Target, bacterial thioredoxin: MSQAVKPLKTQDFETEVLNNSKPVLLDFWAPWCGPCRMAKPILEQAAATFGDTVEVRTVNVDEEPALARAFGVQSIPTMVLMKDGKPIDAWVGVQPYDALVKRVESKAGLPPRVLRLN

Starting nanobody, numbered sequentially along the chain: QVQLVETGGGLVQPGGSLRLSCTASGFTVRDYVMNWVRQAPGKGLEWLSLILGPEGIKSYADSVKGRFTISRDNAKNTLYLQMNSLQPDDTAVYFCARYFVGGGPGGDGLKYHWGQGTQVTVSS

Modelled complex:
């Protein structure tokens, strides 16, 4: 079963992000954003690596402008890592897969995973 | 210019209550994730609560659930923290804060715009 990167709507934010027992990585993006296309395959690979320990959700800033504004998103892609009902990290731009996974696991306080051969 | 001014701190006995206010300028509090955080003497920052966007969705740290309530008055562009059942370990400087994401490449991380803070002292 694939762990798909799934879209998030503002109306679902409370139940699916704030009240989620797992960390949630949010990708603020738009279809017109070139660097966002570079980030997508990296996010898909990271989501597969995380499995059930971290959820990866996308926020289309054209469809969810209030959510993007609430987090002060000024550039895309912007990543926001959520845990325990609050944001705990955020960054702008594309990161390589290894750096992305290390950052999320370290910041969310997850035990190191057994290395996977990619 | 983003500015945040906290007021309402003071000296209170254990078990007492205070309401903190945070008046914002340069942005509309209704549109942003707004937060209360505190810093006890010699300690790091502790996140307490947030209120999110137009719907006013709220979240609380376990240490303050049931005792503290975040709210806002959008007409006055003001954020509040109602603090009940205060104890000596609630003694701290309290700040309201708005998140932003720092810089472009190389200047990343979750950042806050802060006020100057307001002192709350709970003494037995």
């Amino acid at each position: 079963m694939s762990q798909a990167v799934k879209p998030l709507k503002t109306q679902d934010f409370e139940t699916e992000v704030l009240n989620n027992s797992k960390p949630v990585l949010l990708d603020f993006w738009a279809p017109w954003c070139g660097p966002c296309r570079m980030a997508k395959p990296i996010l898909e690979q990271a989501a597969a690596t995380f499995g059930d320990t971290v959820e990866v959700r996308t926020v289309n800033v054209d469809e969810e402008p209030a959510l993007a504004r609430a987090f002060g998103v000024q550039s895309i892609p912007t990543m926001v890592l959520m845990k325990d009902g609050k944001p705990i990290d955020a960054w702008v731009g594309v990161q390589p897969y290894d750096a992305l996974v290390k950052r999320v696991e370290s910041k969310a306080g997850l035990p190191p995973r057994v290395l996977r051969l990619n | 210019q983003v500015q945040l001014v906290e007021t309402g701190g003071g000296l209170v006995q254990p078990g007492g209550s205070l309401r903190l206010s945070c008046t914002a300028s340069g942005f509309t509090v209704r549109d942003y994730v707004m937060n209360w955080v505190r810093q006890a003497p010699g300690k790091g920052l502790e996140w307490l609560s947030l209120i999110l966007g137009p719907e006013g969705i709220k979240s609380y740290a376990d240490s303050v659930k049931g005792r503290f309530t975040i709210s806002r008055d959008n007409a006055k562009n003001t954020l509040y923290l109602q603090m009940n059942s205060l104890q000596p370990d609630d003694t701290a400087v309290y700040f309201c804060a708005r998140y932003f994401v720092g810089g472009g490449p190389g200047g990343d991380g979750l950042k806050y715009h802060w006020g100057q803070g307001t002192q709350v002292t709970v003494s037995s």

All structures and outcomes below were computed predictions, not measurements.

## Variant 1: V33L

The verdict on V33L was unchanged predicted binding. In CDR1, leucine kept valine's backbone hydrogen bond with target A70 and its packing against F71, but no longer packed against A70. The starting nanobody remained the template, the best design so far on which each variant was built.

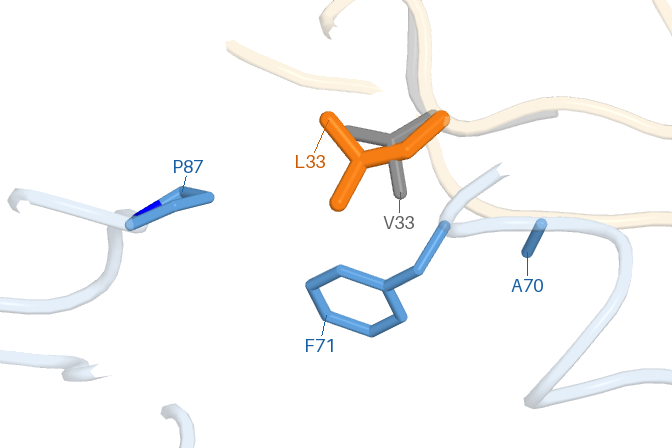
V33L beside target A70, F71 and P87, with the old side chain gray, the new one orange and target residues blue. In every panel, a dashed line is a polar contact in that particular model; the text counts only contacts that most of the models share.

## Variant 2: D108E

When D108E was introduced, the modelled complex was about as tight as before. The CDR3 aspartate had rested against target W91 and formed a salt bridge with R103. The longer glutamate instead hydrogen-bonded to the target V92 backbone, while binder G109 lost its backbone bond with target A90. The change was not kept.

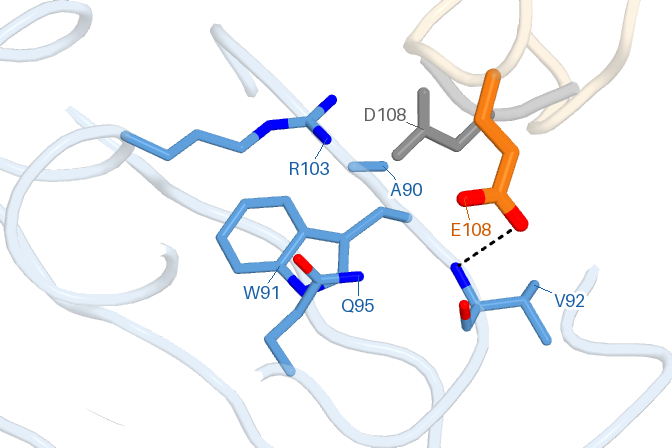
D108E with target A90, W91, V92 and R103.

## Variant 3: Y32G

Against the target, Y32G was predicted to perform worse than the template. This CDR1 tyrosine had only grazed target R69, A70 and G72, yet its removal altered CDR3 contacts. Binder V101 left target W91, and binder D108 lost its salt bridge and approached the like-charged target D89, although binder G106 gained a hydrogen bond to target R103. The ring may have helped position CDR3.

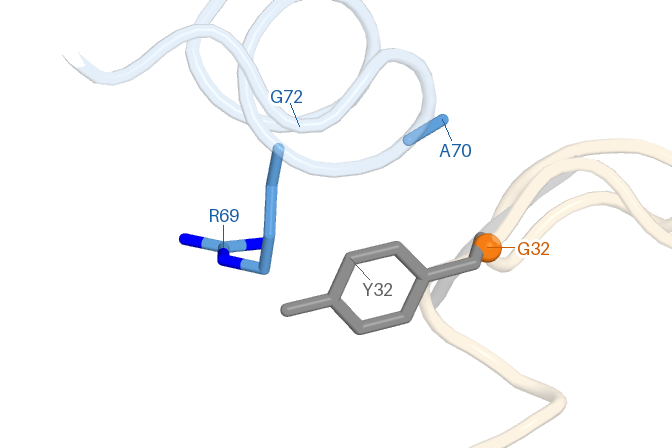
Y32G with target R69, A70 and G72.

## Variant 4: E55A

With E55A, the binder's engagement was expected to be preserved. The CDR2 glutamate had only brushed target T10, and alanine made no lasting contact, suggesting that this charge contributed little. The template stayed as it was.

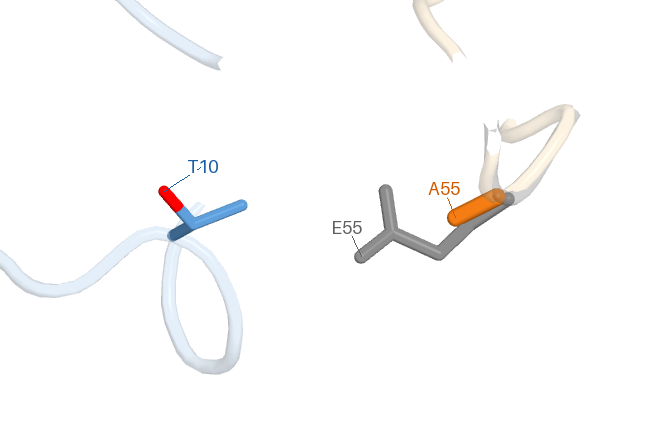
E55A near target T10.

## Variant 5: L110M

The computed verdict on L110M was reduced binding. In CDR3, leucine had lain along target P87, I88, D89 and A90, and methionine lost the I88 contact. The branched, less flexible leucine probably fitted this strand better.

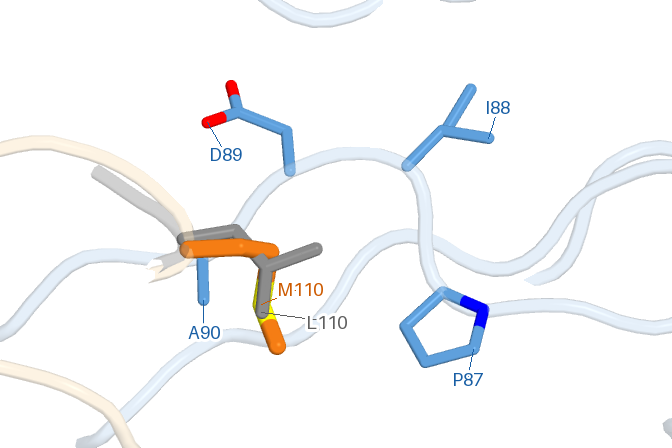
L110M along target P87, I88, D89 and A90.

## Variant 6: D108W/G109I

When D108W/G109I was introduced, the predicted complex was far weaker. In the template, D108 met target W91 and R103, and G109 bonded to the target A90 backbone. The variant could not be placed reliably, so no new contacts could explain the loss.

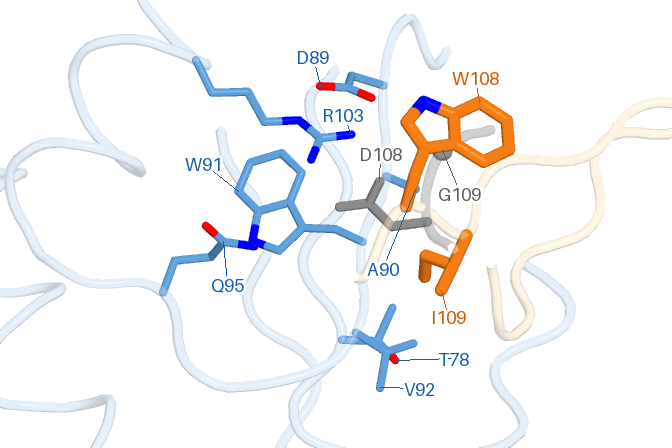
D108W/G109I with target D89, A90, W91 and R103.

## Variant 7: L52I

The L52I variant performed on par with the template in the prediction. In CDR2, isoleucine retained leucine's contact with target F13 and also reached A70 and F71. The added hydrophobic packing brought no clear benefit, and the template was unchanged.

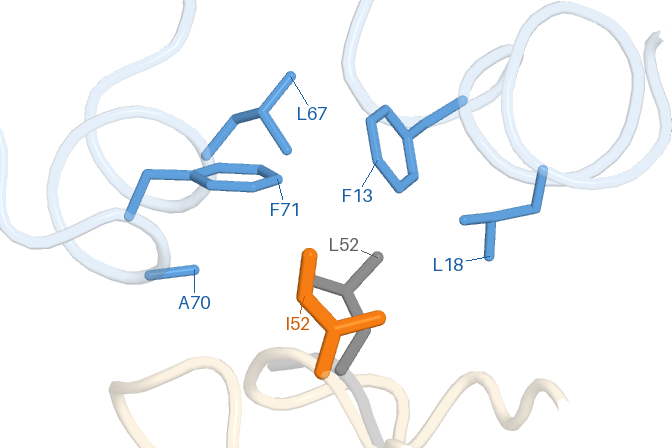
L52I with target F13, A70 and F71.

## Variant 8: D108I/G109D

Once the binder took on D108I/G109D, its modelled engagement was severely impaired. Isoleucine only skimmed the target strand around W91, and binder V101 moved from target W91 to T78. Binder D109 took over the salt bridge with target R103, but lacked glycine's backbone bond and sat near the acidic target D89. This pair alone could not apportion the loss.

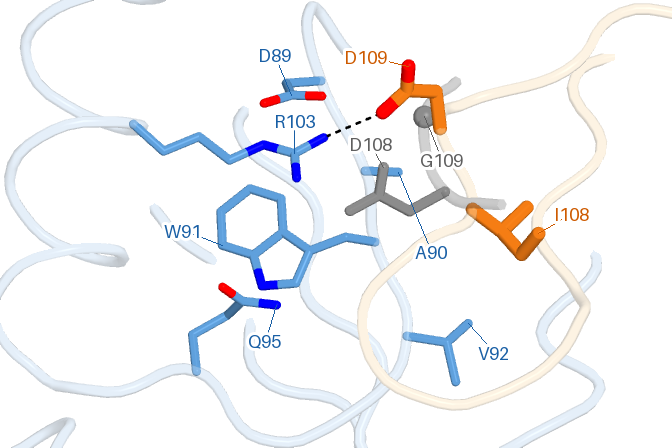
D108I/G109D with target D89, A90, W91 and R103.

## Variant 9: L50P

For L50P, the verdict was greatly reduced predicted binding. The CDR2 leucine had packed against target K86, and with proline no dependable binding arrangement emerged. Proline restricts the backbone and lacks an amide hydrogen, so it may have distorted the nanobody locally.

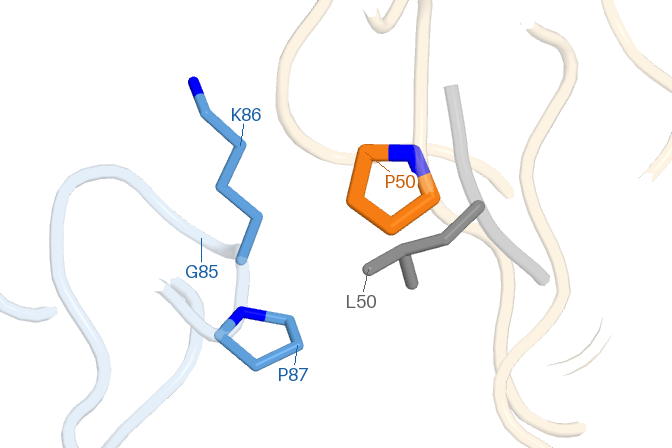
L50P with target G85, K86 and P87.

## Variant 10: G109D

When G109D was introduced alone, the computed complex was far weaker. Aspartate again gave up the backbone bond with target A90 and lay near target D89. Its salt bridge with target R103 did not compensate, nor did a new bond from the binder D108 backbone to that arginine. Glycine probably allowed a close approach to the strand without charge repulsion.

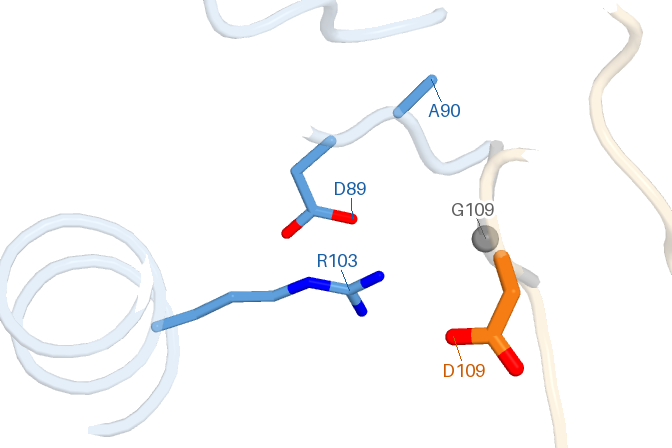
G109D with target D89, A90 and R103.

## Variant 11: Y32V/V33F

Against the target, Y32V/V33F was predicted to perform far worse than the template. Binder position 32 remained peripheral, while F33 kept valine's contacts and added target F13. However, the nanobody shifted, its V101 reaching target T78 and its D108 losing the salt bridge. Either the missing tyrosine or the added bulk could have been responsible.

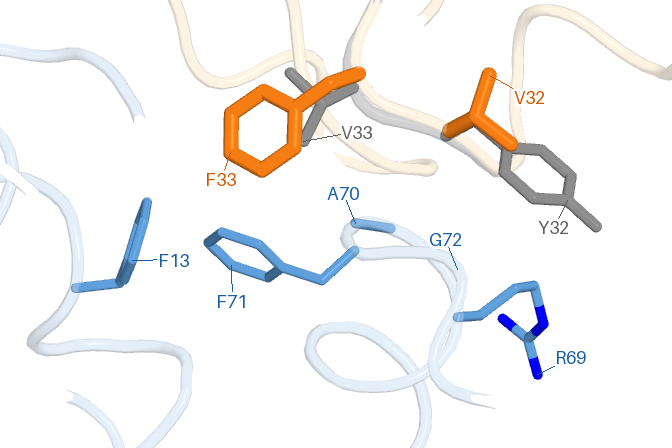
Y32V/V33F with target F13, R69, A70 and F71.

## Variant 12: I57M

With I57M, the binder's engagement was expected to be enhanced. The CDR2 isoleucine had packed against target E14, whereas methionine covered both F13 and E14 on that helix, probably helped by its longer, flexible chain. Binder L52 also gained packing against target F71, and binder S59 against target G85. This variant became the template.

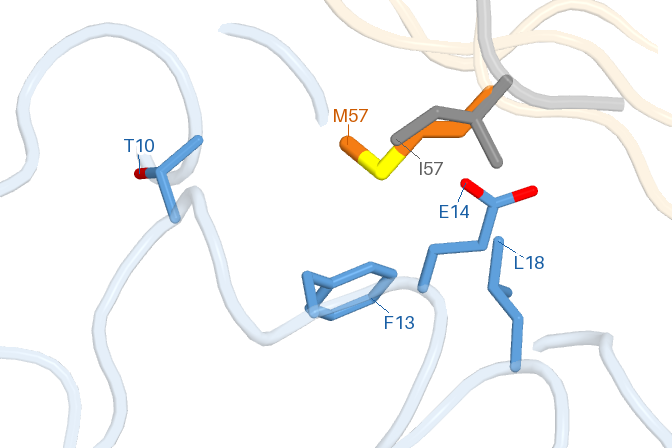
I57M with target T10, F13, E14 and L18.

## Variant 13: Y99F

The verdict on Y99F was improved predicted binding. The CDR3 ring kept its contact with target P87 and now also met F71. Removing the polar hydroxyl plausibly let it settle between these nonpolar residues. The template now carried I57M/Y99F.

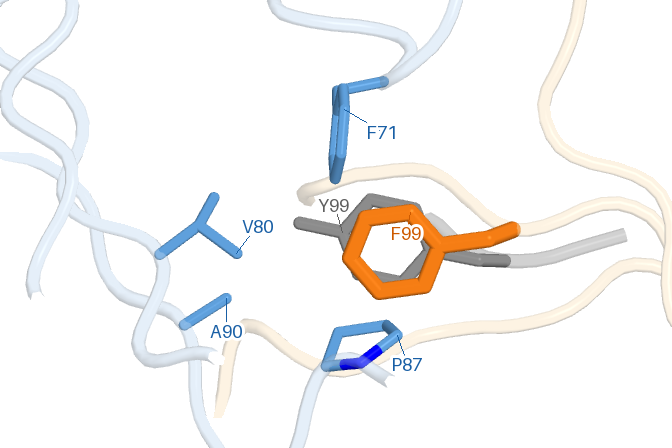
Y99F with target F71, V80, P87 and A90.

## Variant 14: D108W/G109L

When D108W/G109L was introduced, the modelled complex was much weaker. In this template, D108 lay near the like-charged target D89, and G109 still bonded to target A90. Neither replacement held a stable contact, and binder L110 exchanged target D89 for A90. The result fitted a need for glycine at 109, though tryptophan may also have contributed.

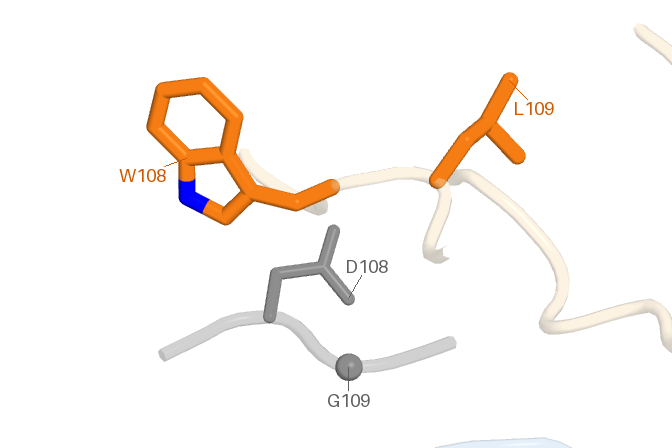
D108W/G109L, with the old binder overlaid on the new pose and no target residue near enough to show.

## Variant 15: F99Y/G102E

The F99Y/G102E variant performed worse than the template in the prediction. Restoring tyrosine removed the packing against target F71, and glutamate lost glycine's faint contact with target V92. Binder G106 also lost its backbone bond with V92, although binder M57 and D108 gained packing against target L18 and W91, respectively. This agreed with the earlier preference for F99 but left the effect of G102E unresolved.

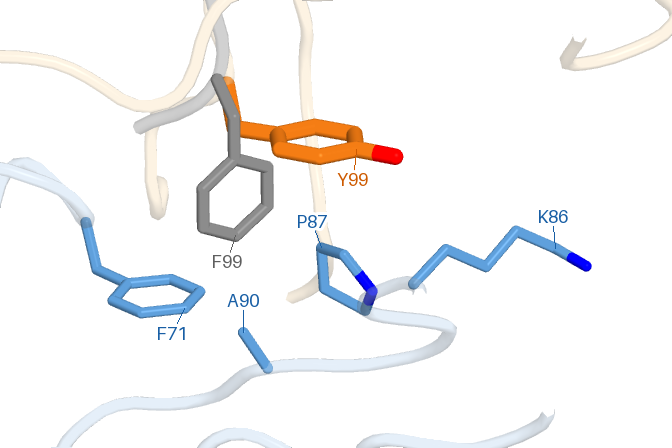
F99Y with target F71, K86, P87 and A90.

## Variant 16: F100H/G107W

Once the binder took on F100H/G107W in CDR3, its predicted engagement was impaired. Histidine, like phenylalanine, only grazed target F71 and G72. The backbone at binder position 107 switched its hydrogen bond from target R103 to V92, and binder G106 lost its own bond to V92. The glycine-rich loop may have been displaced, but neither change was tested alone.

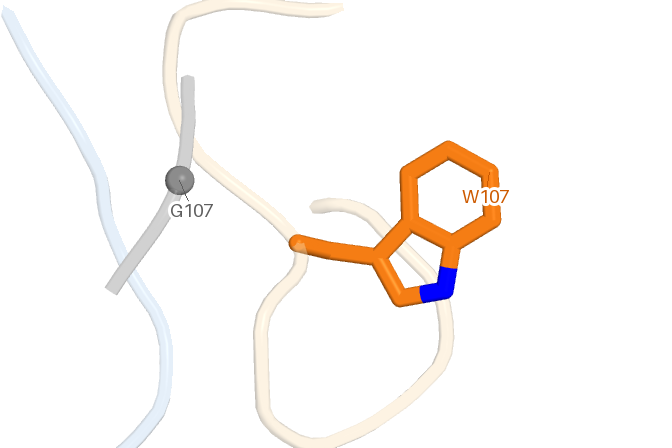
G107W, with the old binder overlaid on the new pose and no target residue near enough to show.

## Variant 17: K111R

The computed verdict on K111R was essentially unchanged binding. Neither basic side chain at this CDR3 position engaged the target consistently, and the change was not carried forward.

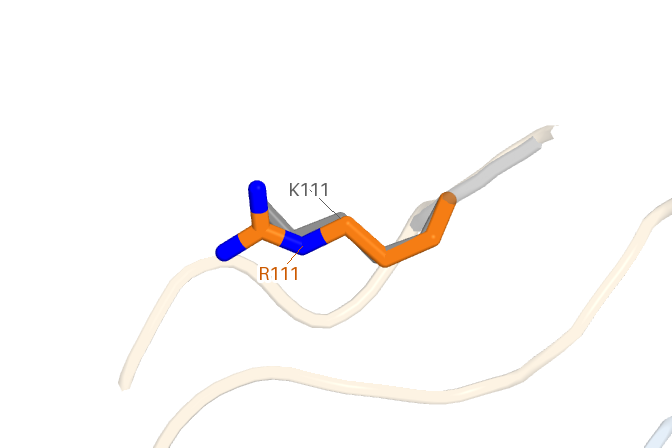
K111R, with no target residue close enough to draw.

## Variant 18: V33L/L52I

When V33L/L52I was introduced, the predicted complex was tighter. Binder L33 kept the backbone bond with target A70 and the contact with F71, while trading packing against A70 for P87. Binder I52 added target A70 to F13 and F71, apparently covering what position 33 had vacated. Each change alone had been neutral in the starting nanobody, so the gain may have depended on their pairing, the I57M/Y99F background, or both. Both changes were kept.

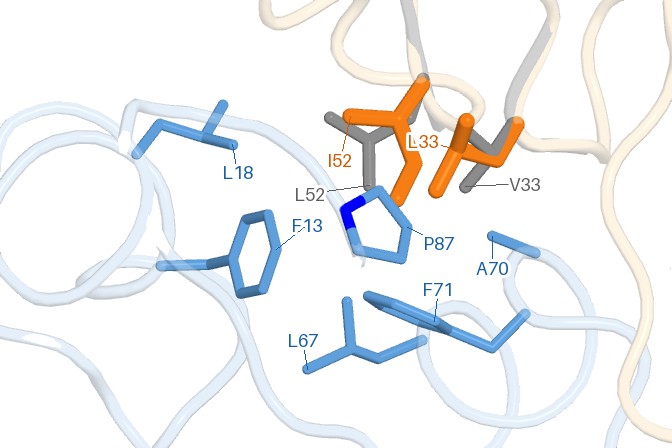
V33L/L52I with target F13, A70, F71 and P87.

## Final design

The best design carried V33L/L52I/I57M/Y99F and was predicted to bind far better than the starting nanobody, with a confidently modelled interface.

Final sequence: QVQLVETGGGLVQPGGSLRLSCTASGFTVRDYLMNWVRQAPGKGLEWLSLIIGPEGMKSYADSVKGRFTISRDNAKNTLYLQMNSLQPDDTAVYFCARFFVGGGPGGDGLKYHWGQGTQVTVSS

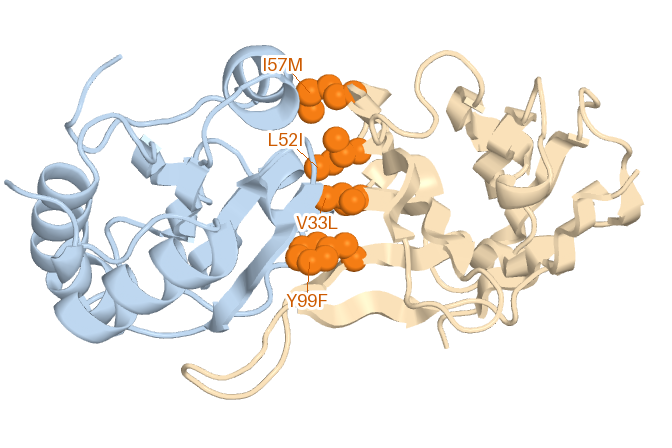
The whole final complex, with the target pale blue, the binder pale orange and the changed side chains as orange spheres.

## What the target wants from a binder

The predictions favored nonpolar side chains over target F13, A70, F71 and P87: leucine at binder position 33 paired with isoleucine at 52, a flexible methionine at 57, and phenylalanine rather than tyrosine at 99. Around this patch, binder D31 formed a salt bridge with target R69, binder W47 and L50 rested against target K86, and binder S59 hydrogen-bonded to target G85.

They also favored a CDR3 able to bind through its backbone. Binder V101 bonded to target F71, G72 and Q74, while binder G106, G107 and G109 bonded to target V92, R103 and A90, respectively. Beside them, leucine at 110 suited the target strand better than methionine.

The clearest things to avoid in the binder were proline at 50 and replacing G109, as every variant that did either had far weaker predicted binding. Both variants lacking Y32 also lost ground, whereas E55A, D108E and K111R were tolerated without benefit.